# Fitting a helical minibinder to MazF

How can a small protein cover greasy side chains when charged ones lie right beside them? That is the problem at this site on mRNA interferase MazF from Verrucomicrobiota, where aromatic rings and isoleucines sit among arginines and a glutamate. Burying hydrocarbon is generally favorable, whereas taking water away from a polar group is costly unless a partner replaces it.

Target sequence: MSLPLRQWDVVKVRINPGDRDEHPALVISADEVCASAPRVNVLYGRTRRPGQPVRPHQAVLNGAEGLDRATLFSCGHFYQVAPGAITGHHGSVGPVRRREIARKIIASYRFTF

Starting binder, 91 residues: HKSEALKVLERLMKKLKSIFASGDYSKEALNQFVERLKKLAENSDPEMQQILKMAIQMILNLLKSKDKDDTKDIFEQMLNFIGLAKELFKD

Modelled complex:
């Protein structure tokens, strides 16, 4: 039985069953959704290359969240993953970065008023 | 106004969790949240106003929903959104 998945967890995901590569992912679904839904929303991480600029819609996570390198997350691109695709746990996002990332995610929403 | 907005969002979150668990809800109760959020938005800075208007729109979308699968998706989106939005109102 896997550990309970929570919002703001930074996890390791295997997207395709035959894929050797695992990817860092940031859980953005609420705890209640994580506990009962067949899929949860995540942002996927990509390694930040040396000199690569951080774009306004991106956030950087690193060793503070248990990652072994600087990693970019696009705050407007949500992916749905089954909890069974989660192969590991890196850590979680602290309160200062939660506010930054939440602001960027919310700014990516487009609603008609 | 941040602490008042956070309190309203926390109450909305509790209501949504209850609805998510039971599958039953009152249109009147949700409309009361809409009116409360509108009043808060009138006196809020532009960032808070945008967030409160987004919450209002999600409630209105829920009230208009006729499909059970669509309703469930809206509840999940609302839970996710409110969880994120609360981070912006914490001190």
């Amino acid at each position: 039985m896997s550990l309970p998945l929570r919002q703001w967890d930074v996890v390791k995901v295997r997207i395709n069953p035959g894929d050797r590569d695992e990817h860092p992912a940031l859980v953005i679904s609420a705890d209640e959704v994580c506990a009962s839904a067949p899929r949860v929303n995540v942002l996927y991480g990509r390694t930040r290359r040396p000199g690569q600029p951080v774009r306004p819609h991106q956030a950087v996570l690193n060793g503070a969240e248990g990652l072994d390198r600087a990693t970019l997350f696009s705050c407007g691109h949500f992916y749905q993953v089954a909890p069974g695709a989660i192969t590991g746990h890196h850590g979680s996002v602290g309160p200062v970065r939660r506010r930054e990332i939440a602001r960027k995610i919310i700014a990516s929403y487009r609603f008609t008023f | 106004h941040k602490s008042e907005a956070l309190k309203v969002l926390e109450r909305l979150m509790k209501k949504l969790k209850s609805i998510f668990a039971s599958g039953d809800y009152s249109k009147e109760a949700l409309n009361q949240f809409v009116e409360r959020l509108k009043k808060l938005a009138e006196n809020s800075d532009p960032e808070m106003q945008q967030i409160l208007k987004m919450a209002i729109q999600m409630i209105l979308n829920l009230l208009k929903s006729k499909d059970k699968d669509d309703t469930k998706d809206i509840f999940e989106q609302m839970l996710n959104f409110i969880g994120l939005a609360k981070e912006l109102f914490k001190d």

Every structure and binding effect here is computed, and however believable, none has been measured. Each variant is made from, and compared with, the best design so far, called the template.

## p.Leu84Tyr

What happens when a leucine in binder helix 4 becomes tyrosine?

The swap is predicted to be neutral and is not kept. Leu84 rests against target Trp8, Ile105 and Ile106. Tyrosine also reaches Ile28, Ala102 and Tyr109 and hydrogen-bonds to the Ile28 backbone. The cost of accommodating a larger, more polar group may offset these additions.

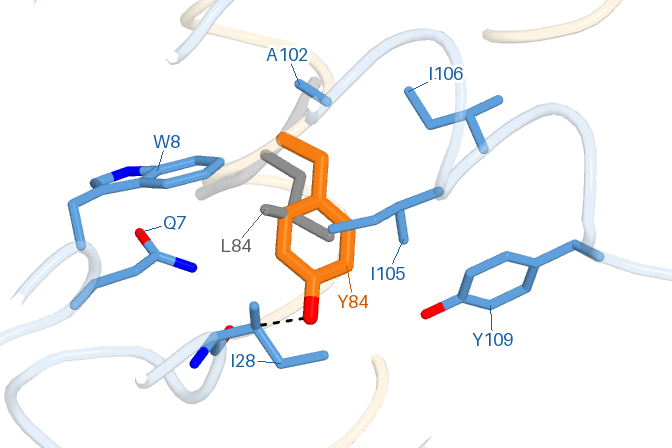
Binder p.Leu84Tyr, with the old side chain gray, the new one orange and target residues, including Trp8, Ile28 and Ile106, blue. Throughout, dashed lines are the polar contacts of just the one model drawn; some don't hold up in repeat predictions, and the text doesn't count them.

## p.Ala85Met

How does methionine fare in place of the next residue, an alanine?

This variant is a poorer predicted binder. Either side chain only grazes target Ile106, and binder Phe81 loses its contact with that isoleucine. The added bulk may disturb nearby packing while contributing little itself.

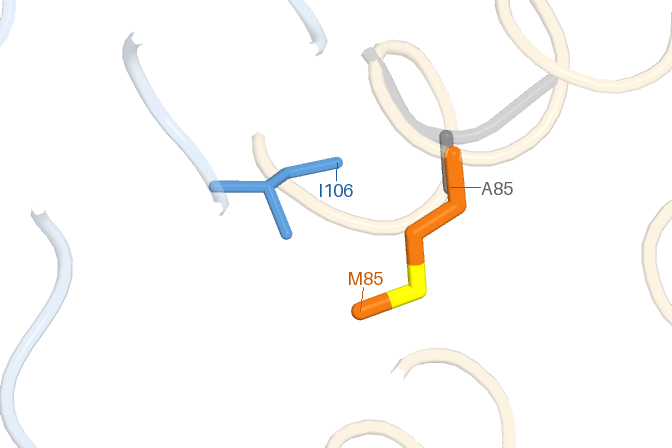
Binder p.Ala85Met beside target Ile106.

## p.Lys86Ile and p.Glu87Asn

What follows from removing adjacent charges on binder helix 4?

Predicted binding is far weaker. Lys86 has no consistent target partner, while Glu87 lies against target Trp8, Arg98 and Arg99. The variant cannot be placed reliably on MazF, so its contacts are unknown, and neither swap can be blamed alone.

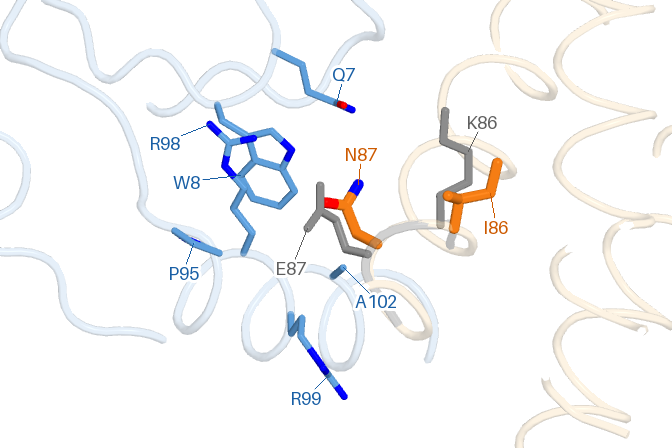
Binder p.Lys86Ile and p.Glu87Asn, with target residues including Trp8, Arg98 and Arg99.

## p.Leu88Phe

How does an aromatic ring compare with leucine late in binder helix 4?

It is predicted to be strongly deleterious. Both side chains meet target Arg99, Ala102, Arg103 and Ile106. However, binder Met58 loses target Tyr109, and binder Glu87 loses target Trp8 while gaining a backbone hydrogen bond to Arg99. The rigid ring may fit only by shifting the rest of the interface.

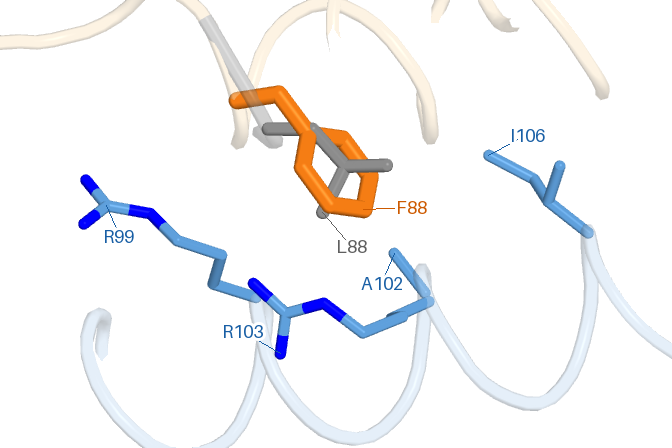
Binder p.Leu88Phe among target Arg99, Ala102, Arg103 and Ile106.

## p.Met58Phe

What does phenylalanine do in place of a methionine in binder helix 3?

Predicted binding hardly changes, and the template stands. Met58 touches target Tyr109 and Phe111, whereas the ring retains only Phe111. Binder Gln57 now reaches Phe111 too, perhaps compensating.

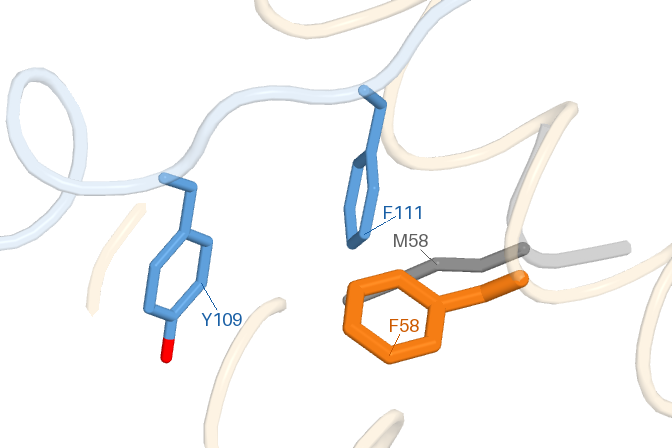
Binder p.Met58Phe with target Tyr109 and Phe111.

## p.Ala85Gly

What if binder position 85 has no side chain at all?

The change is predicted to be neutral, so alanine stays. Glycine likewise just brushes target Ile106. Binder Gln50 gains contact with Ile106 and hydrogen bonds to the target backbone there and at Tyr109, while binder Met54 loses Ile106 and Met58 loses target Tyr109 and Phe111. These changes may cancel.

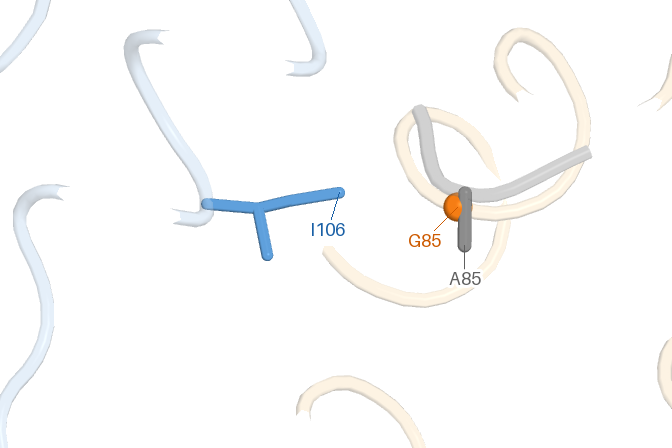
Binder p.Ala85Gly beside target Ile106.

## p.Phe20Arg

How does trading a ring for a positive charge in binder helix 1 play out?

Predicted binding is weaker. Phe20 skims target Glu32 and Ser36; arginine skims only Ser36 and forms no salt bridge. Binder Phe81 loses target Tyr109, although the binder's Glu87 backbone gains a hydrogen bond to target Arg99. Phenylalanine may matter chiefly in supporting the binder's fold.

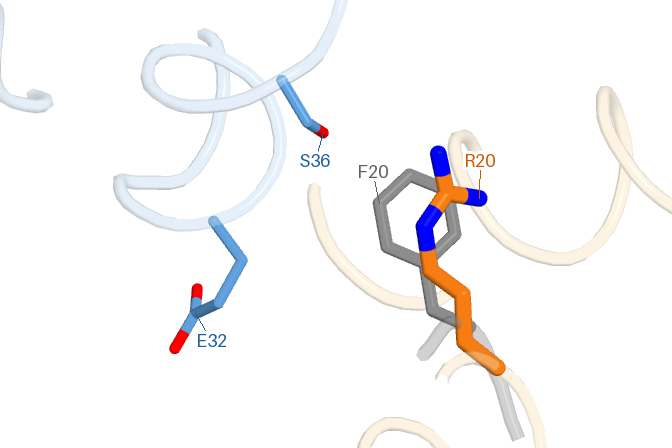
Binder p.Phe20Arg with target Glu32 and Ser36.

## p.Lys90Asn

What is the effect of asparagine in the binder's terminal loop?

The result is a poorer predicted binder. Lysine's glancing contact with target Arg99 gives way to a hydrogen bond from the binder backbone, so the contacts do not explain the loss.

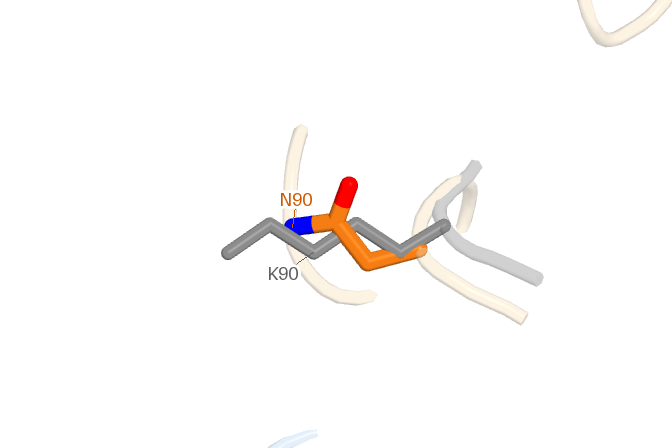
Binder p.Lys90Asn, with no target residue near enough to draw.

## p.Glu87Met

What if binder Glu87 alone changes, this time to a nonpolar chain?

Predicted binding is much weaker. Methionine keeps target Trp8 and Arg98 and exchanges Arg99 for Ala102. Over on binder helix 3, Met54 loses target Ile106, and Met58 loses target Tyr109 and Phe111. A long greasy chain may be ill suited to this arginine-rich edge.

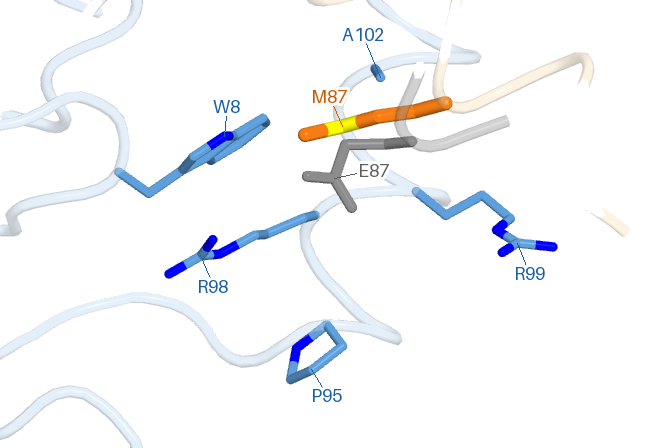
Binder p.Glu87Met, with target residues including Trp8, Arg98, Arg99 and Ala102.

## p.Gly83Ser

How does serine compare with glycine in the middle of binder helix 4?

The variant is a better predicted binder and becomes the template. Glycine scarcely reaches target Gln7, whereas serine hydrogen-bonds to it and sits against Ala30. Binder Glu87 gains target Ala102, while binder Met54, Met58 and Leu88 lose target Ile106, Phe111 and Arg99, respectively. The new polar contact plausibly outweighs those losses, and replacing flexible glycine may also steady the helix.

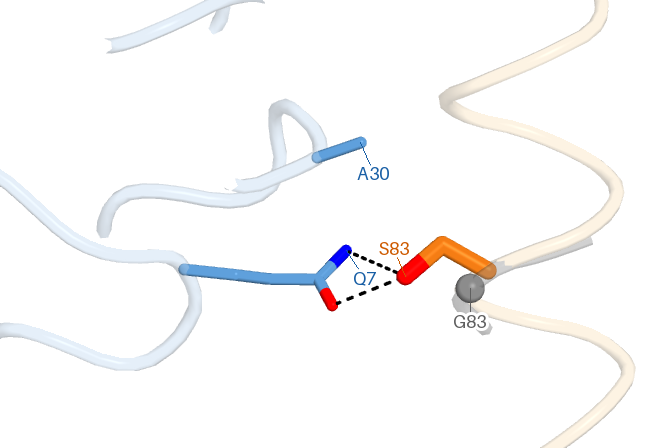
Binder p.Gly83Ser with target Gln7 and Ala30.

## p.Leu79Met

Does it matter whether position 79 of binder helix 4 carries leucine or methionine?

Predicted binding is about equal, and leucine stays. Both lean on target Val33, which seems to accept either nonpolar shape.

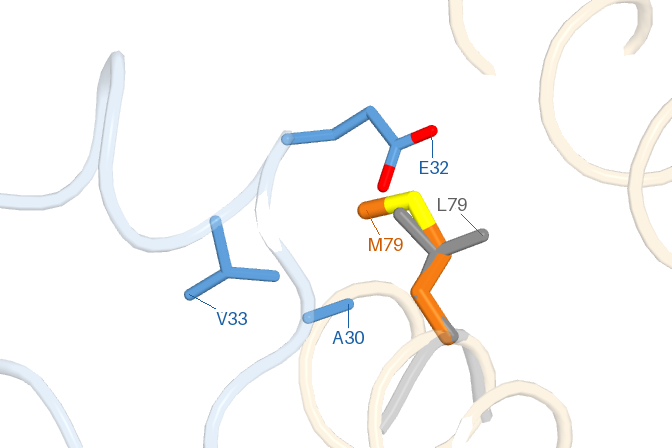
Binder p.Leu79Met with target Ala30, Glu32 and Val33.

## p.Met54Ile

What comes of a shorter, branched side chain in binder helix 3?

Predicted binding is stronger, and Ile54 joins Ser83 in the template. In the Ser83 design, Met54 contacts only target Tyr109; isoleucine engages Phe111 as well. Binder Gln50 gains target Ile106 and binder Leu88 regains target Arg99, though binder Lys17 and Glu87 lose packing against target Glu32 and Ala102, respectively. Fuller coverage of the aromatic patch is a likely reason for the gain.

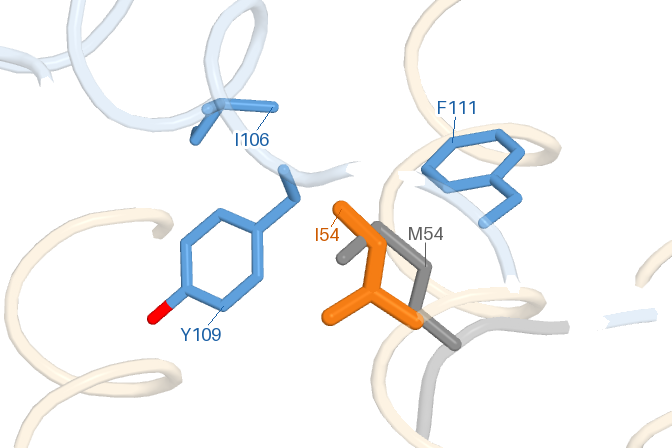
Binder p.Met54Ile with target Ile106, Tyr109 and Phe111.

## p.Gln50His

How does histidine fare a turn earlier on that helix?

It is predicted to be neutral and is not carried forward. Glutamine's packing against target Ile106 and Phe111 is replaced by a hydrogen bond to the Ile106 backbone, and binder Leu88 loses target Arg99. The trade appears roughly even.

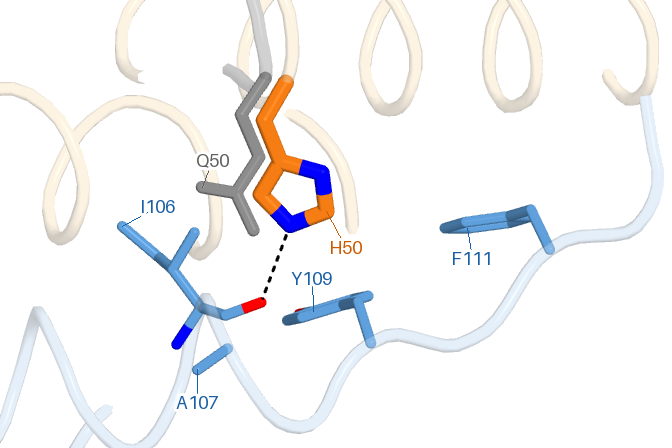
Binder p.Gln50His with target Ile106, Ala107, Tyr109 and Phe111.

## p.Ile54Tyr

What happens if binder position 54 becomes aromatic?

Predicted binding stays about level, so isoleucine remains. Tyrosine covers the same target rings, Tyr109 and Phe111. Binder Gln50 and Lys53 gain hydrogen bonds to the target backbone, but binder Met58, Ser83 and Leu88 lose target Tyr109, Ala30 and Arg99, respectively. The larger residue seems to redistribute contacts without net benefit.

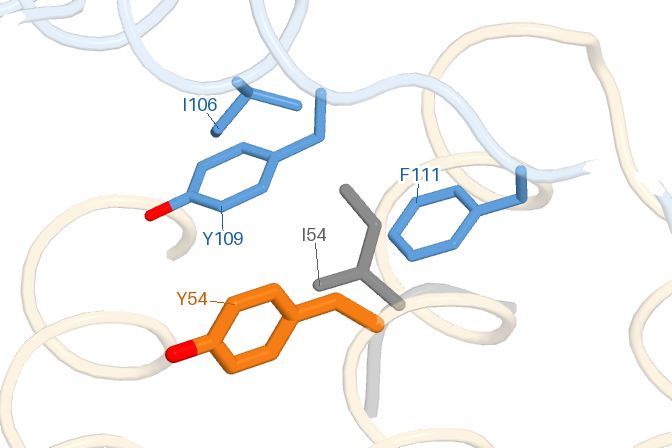
Binder p.Ile54Tyr with target Ile106, Tyr109 and Phe111.

## p.Glu76Ile

What does replacing an acid with a hydrocarbon do early in binder helix 4?

The swap is predicted to be neutral and is set aside. Both residues touch target Val33. Glutamate's methylene groups may already supply all the nonpolar surface this contact can use.

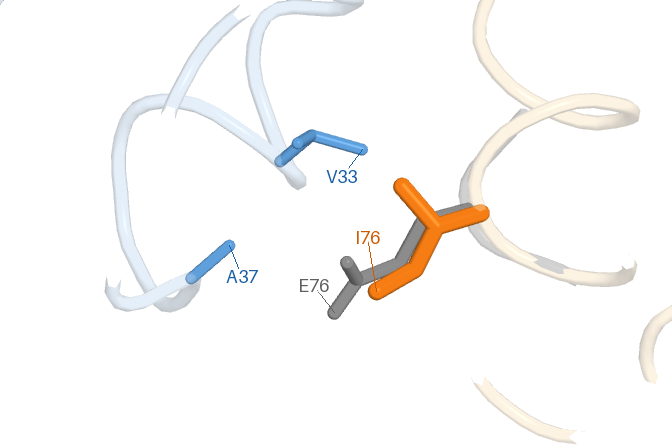
Binder p.Glu76Ile with target Val33 and Ala37.

## p.Met13Gln

How does an amide compare with methionine in binder helix 1?

Predicted binding is essentially unchanged, as is the template. Met13 has no lasting target contact, and glutamine merely brushes target Glu32, suggesting a peripheral position. Binder Lys2 nears the like-charged target Arg99 and binder Gln50 loses target Ile106, without evident net cost.

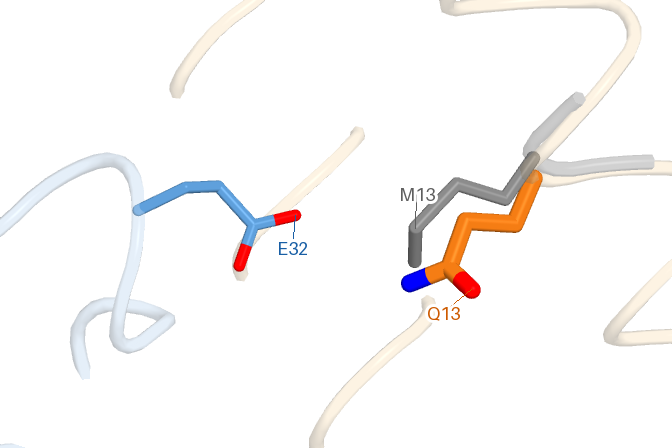
Binder p.Met13Gln beside target Glu32.

## p.Ile54Val

What if binder position 54 is trimmed by one carbon?

The variant is a comparable predicted binder, and the template keeps isoleucine. Valine still spans target Tyr109 and Phe111. Binder Gln50 adds a hydrogen bond to the target's Ile106 backbone, and binder Gln57 meets target Phe113. Reaching both rings appears to matter more than side-chain size.

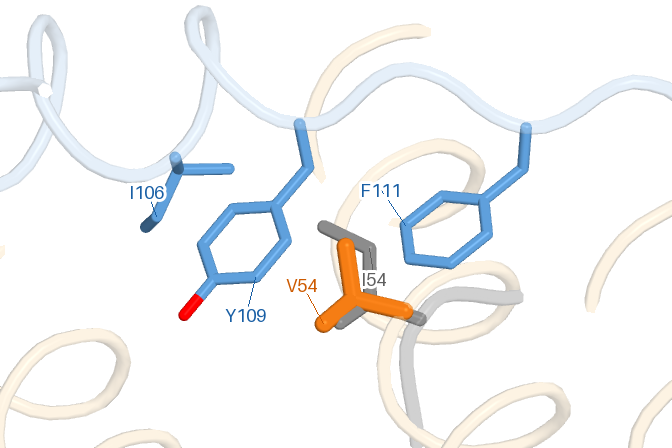
Binder p.Ile54Val with target Ile106, Tyr109 and Phe111.

## p.Leu88Asp

How does a negative charge fare at position 88 of binder helix 4?

It is predicted to be severely deleterious. Leucine nestles among target Arg99, Ala102, Arg103 and Ile106, but the aspartate variant yields no trustworthy arrangement of the complex. Although arginines can pair with acids, their hydrocarbon stems probably join the alanine and isoleucine here in a nonpolar hollow that suits a short carboxylate poorly.

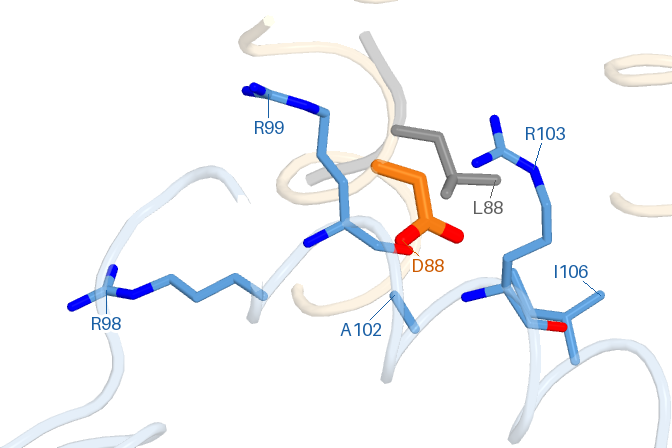
Binder p.Leu88Asp laid onto the template's pose, with target Arg98, Arg99, Ala102, Arg103 and Ile106.

## p.Ser83His and p.Glu87Ser

What results from enlarging one polar residue on binder helix 4 and shrinking another a turn away?

The pair is predicted to be beneficial, and both swaps are kept. His83 retains target Ala30 and hydrogen-bonds to Glu32 instead of Gln7. Ser87 gives up glutamate's packing and salt bridge with target Arg98, but stays against Trp8 and now hydrogen-bonds to it. Binder Asn80 and Leu84 gain target Val33 and Ala102, respectively.

Better-matched polar partners may explain the gain, though neither swap can be credited alone. In this combination, at least, position 87 does not need a negative charge.

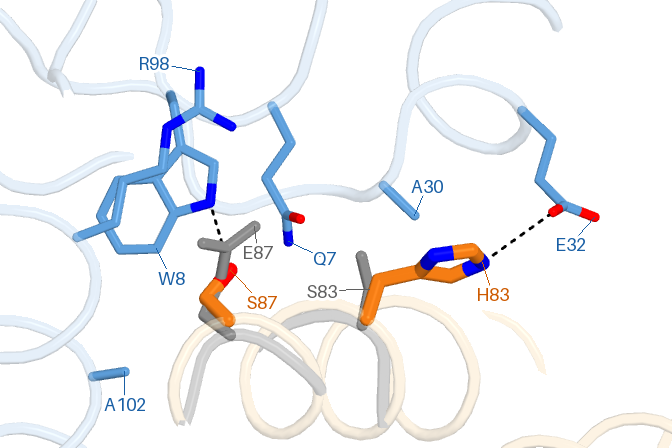
Binder p.Ser83His and p.Glu87Ser, with target residues including Trp8, Ala30, Glu32 and Arg98.

## The design with p.Met54Ile, p.Gly83His and p.Glu87Ser

The best design overall carries these three swaps and is a far better predicted binder than the starting one, with a confidently modelled interface.

Final sequence: HKSEALKVLERLMKKLKSIFASGDYSKEALNQFVERLKKLAENSDPEMQQILKIAIQMILNLLKSKDKDDTKDIFEQMLNFIHLAKSLFKD

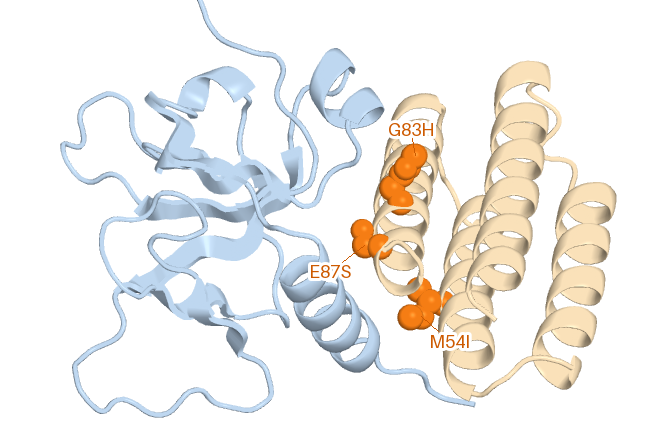
The final complex, with the target pale blue, the binder pale orange and side chains that differ from the start as orange spheres.

## What this target wants from a binder

The predictions favor a nonpolar center built from binder helices 3 and 4. Phe81 and Leu84 cover the target surface around Trp8, Ile105, Ile106 and Tyr109, while Leu88 fills the space between target Arg99 and Ile106. Binder position 54 does best with a side chain spanning target Tyr109 and Phe111, and isoleucine, valine and tyrosine serve about equally.

Around that center, they favor well-placed polar groups, notably binder His83 and Ser87 together, facing target Glu32 and Trp8. In the final model, binder Asn80 also hydrogen-bonds to target Gln7, Ser29 and Ala30, and binder Lys17 and Glu47 form salt bridges with target Glu32 and Arg103, though no variant tests those three positions.

The predictions argue against phenylalanine or aspartate at binder position 88, methionine at 85 or 87, and Ile86 combined with Asn87. They also disfavor Arg20 and Asn90, even though both sit at the fringe of the interface. Extra contacts alone do not ensure stronger predicted binding: the favored design keeps its leucine at 88, covers the target's aromatic patch and offers hydrogen-bonding partners along the rim.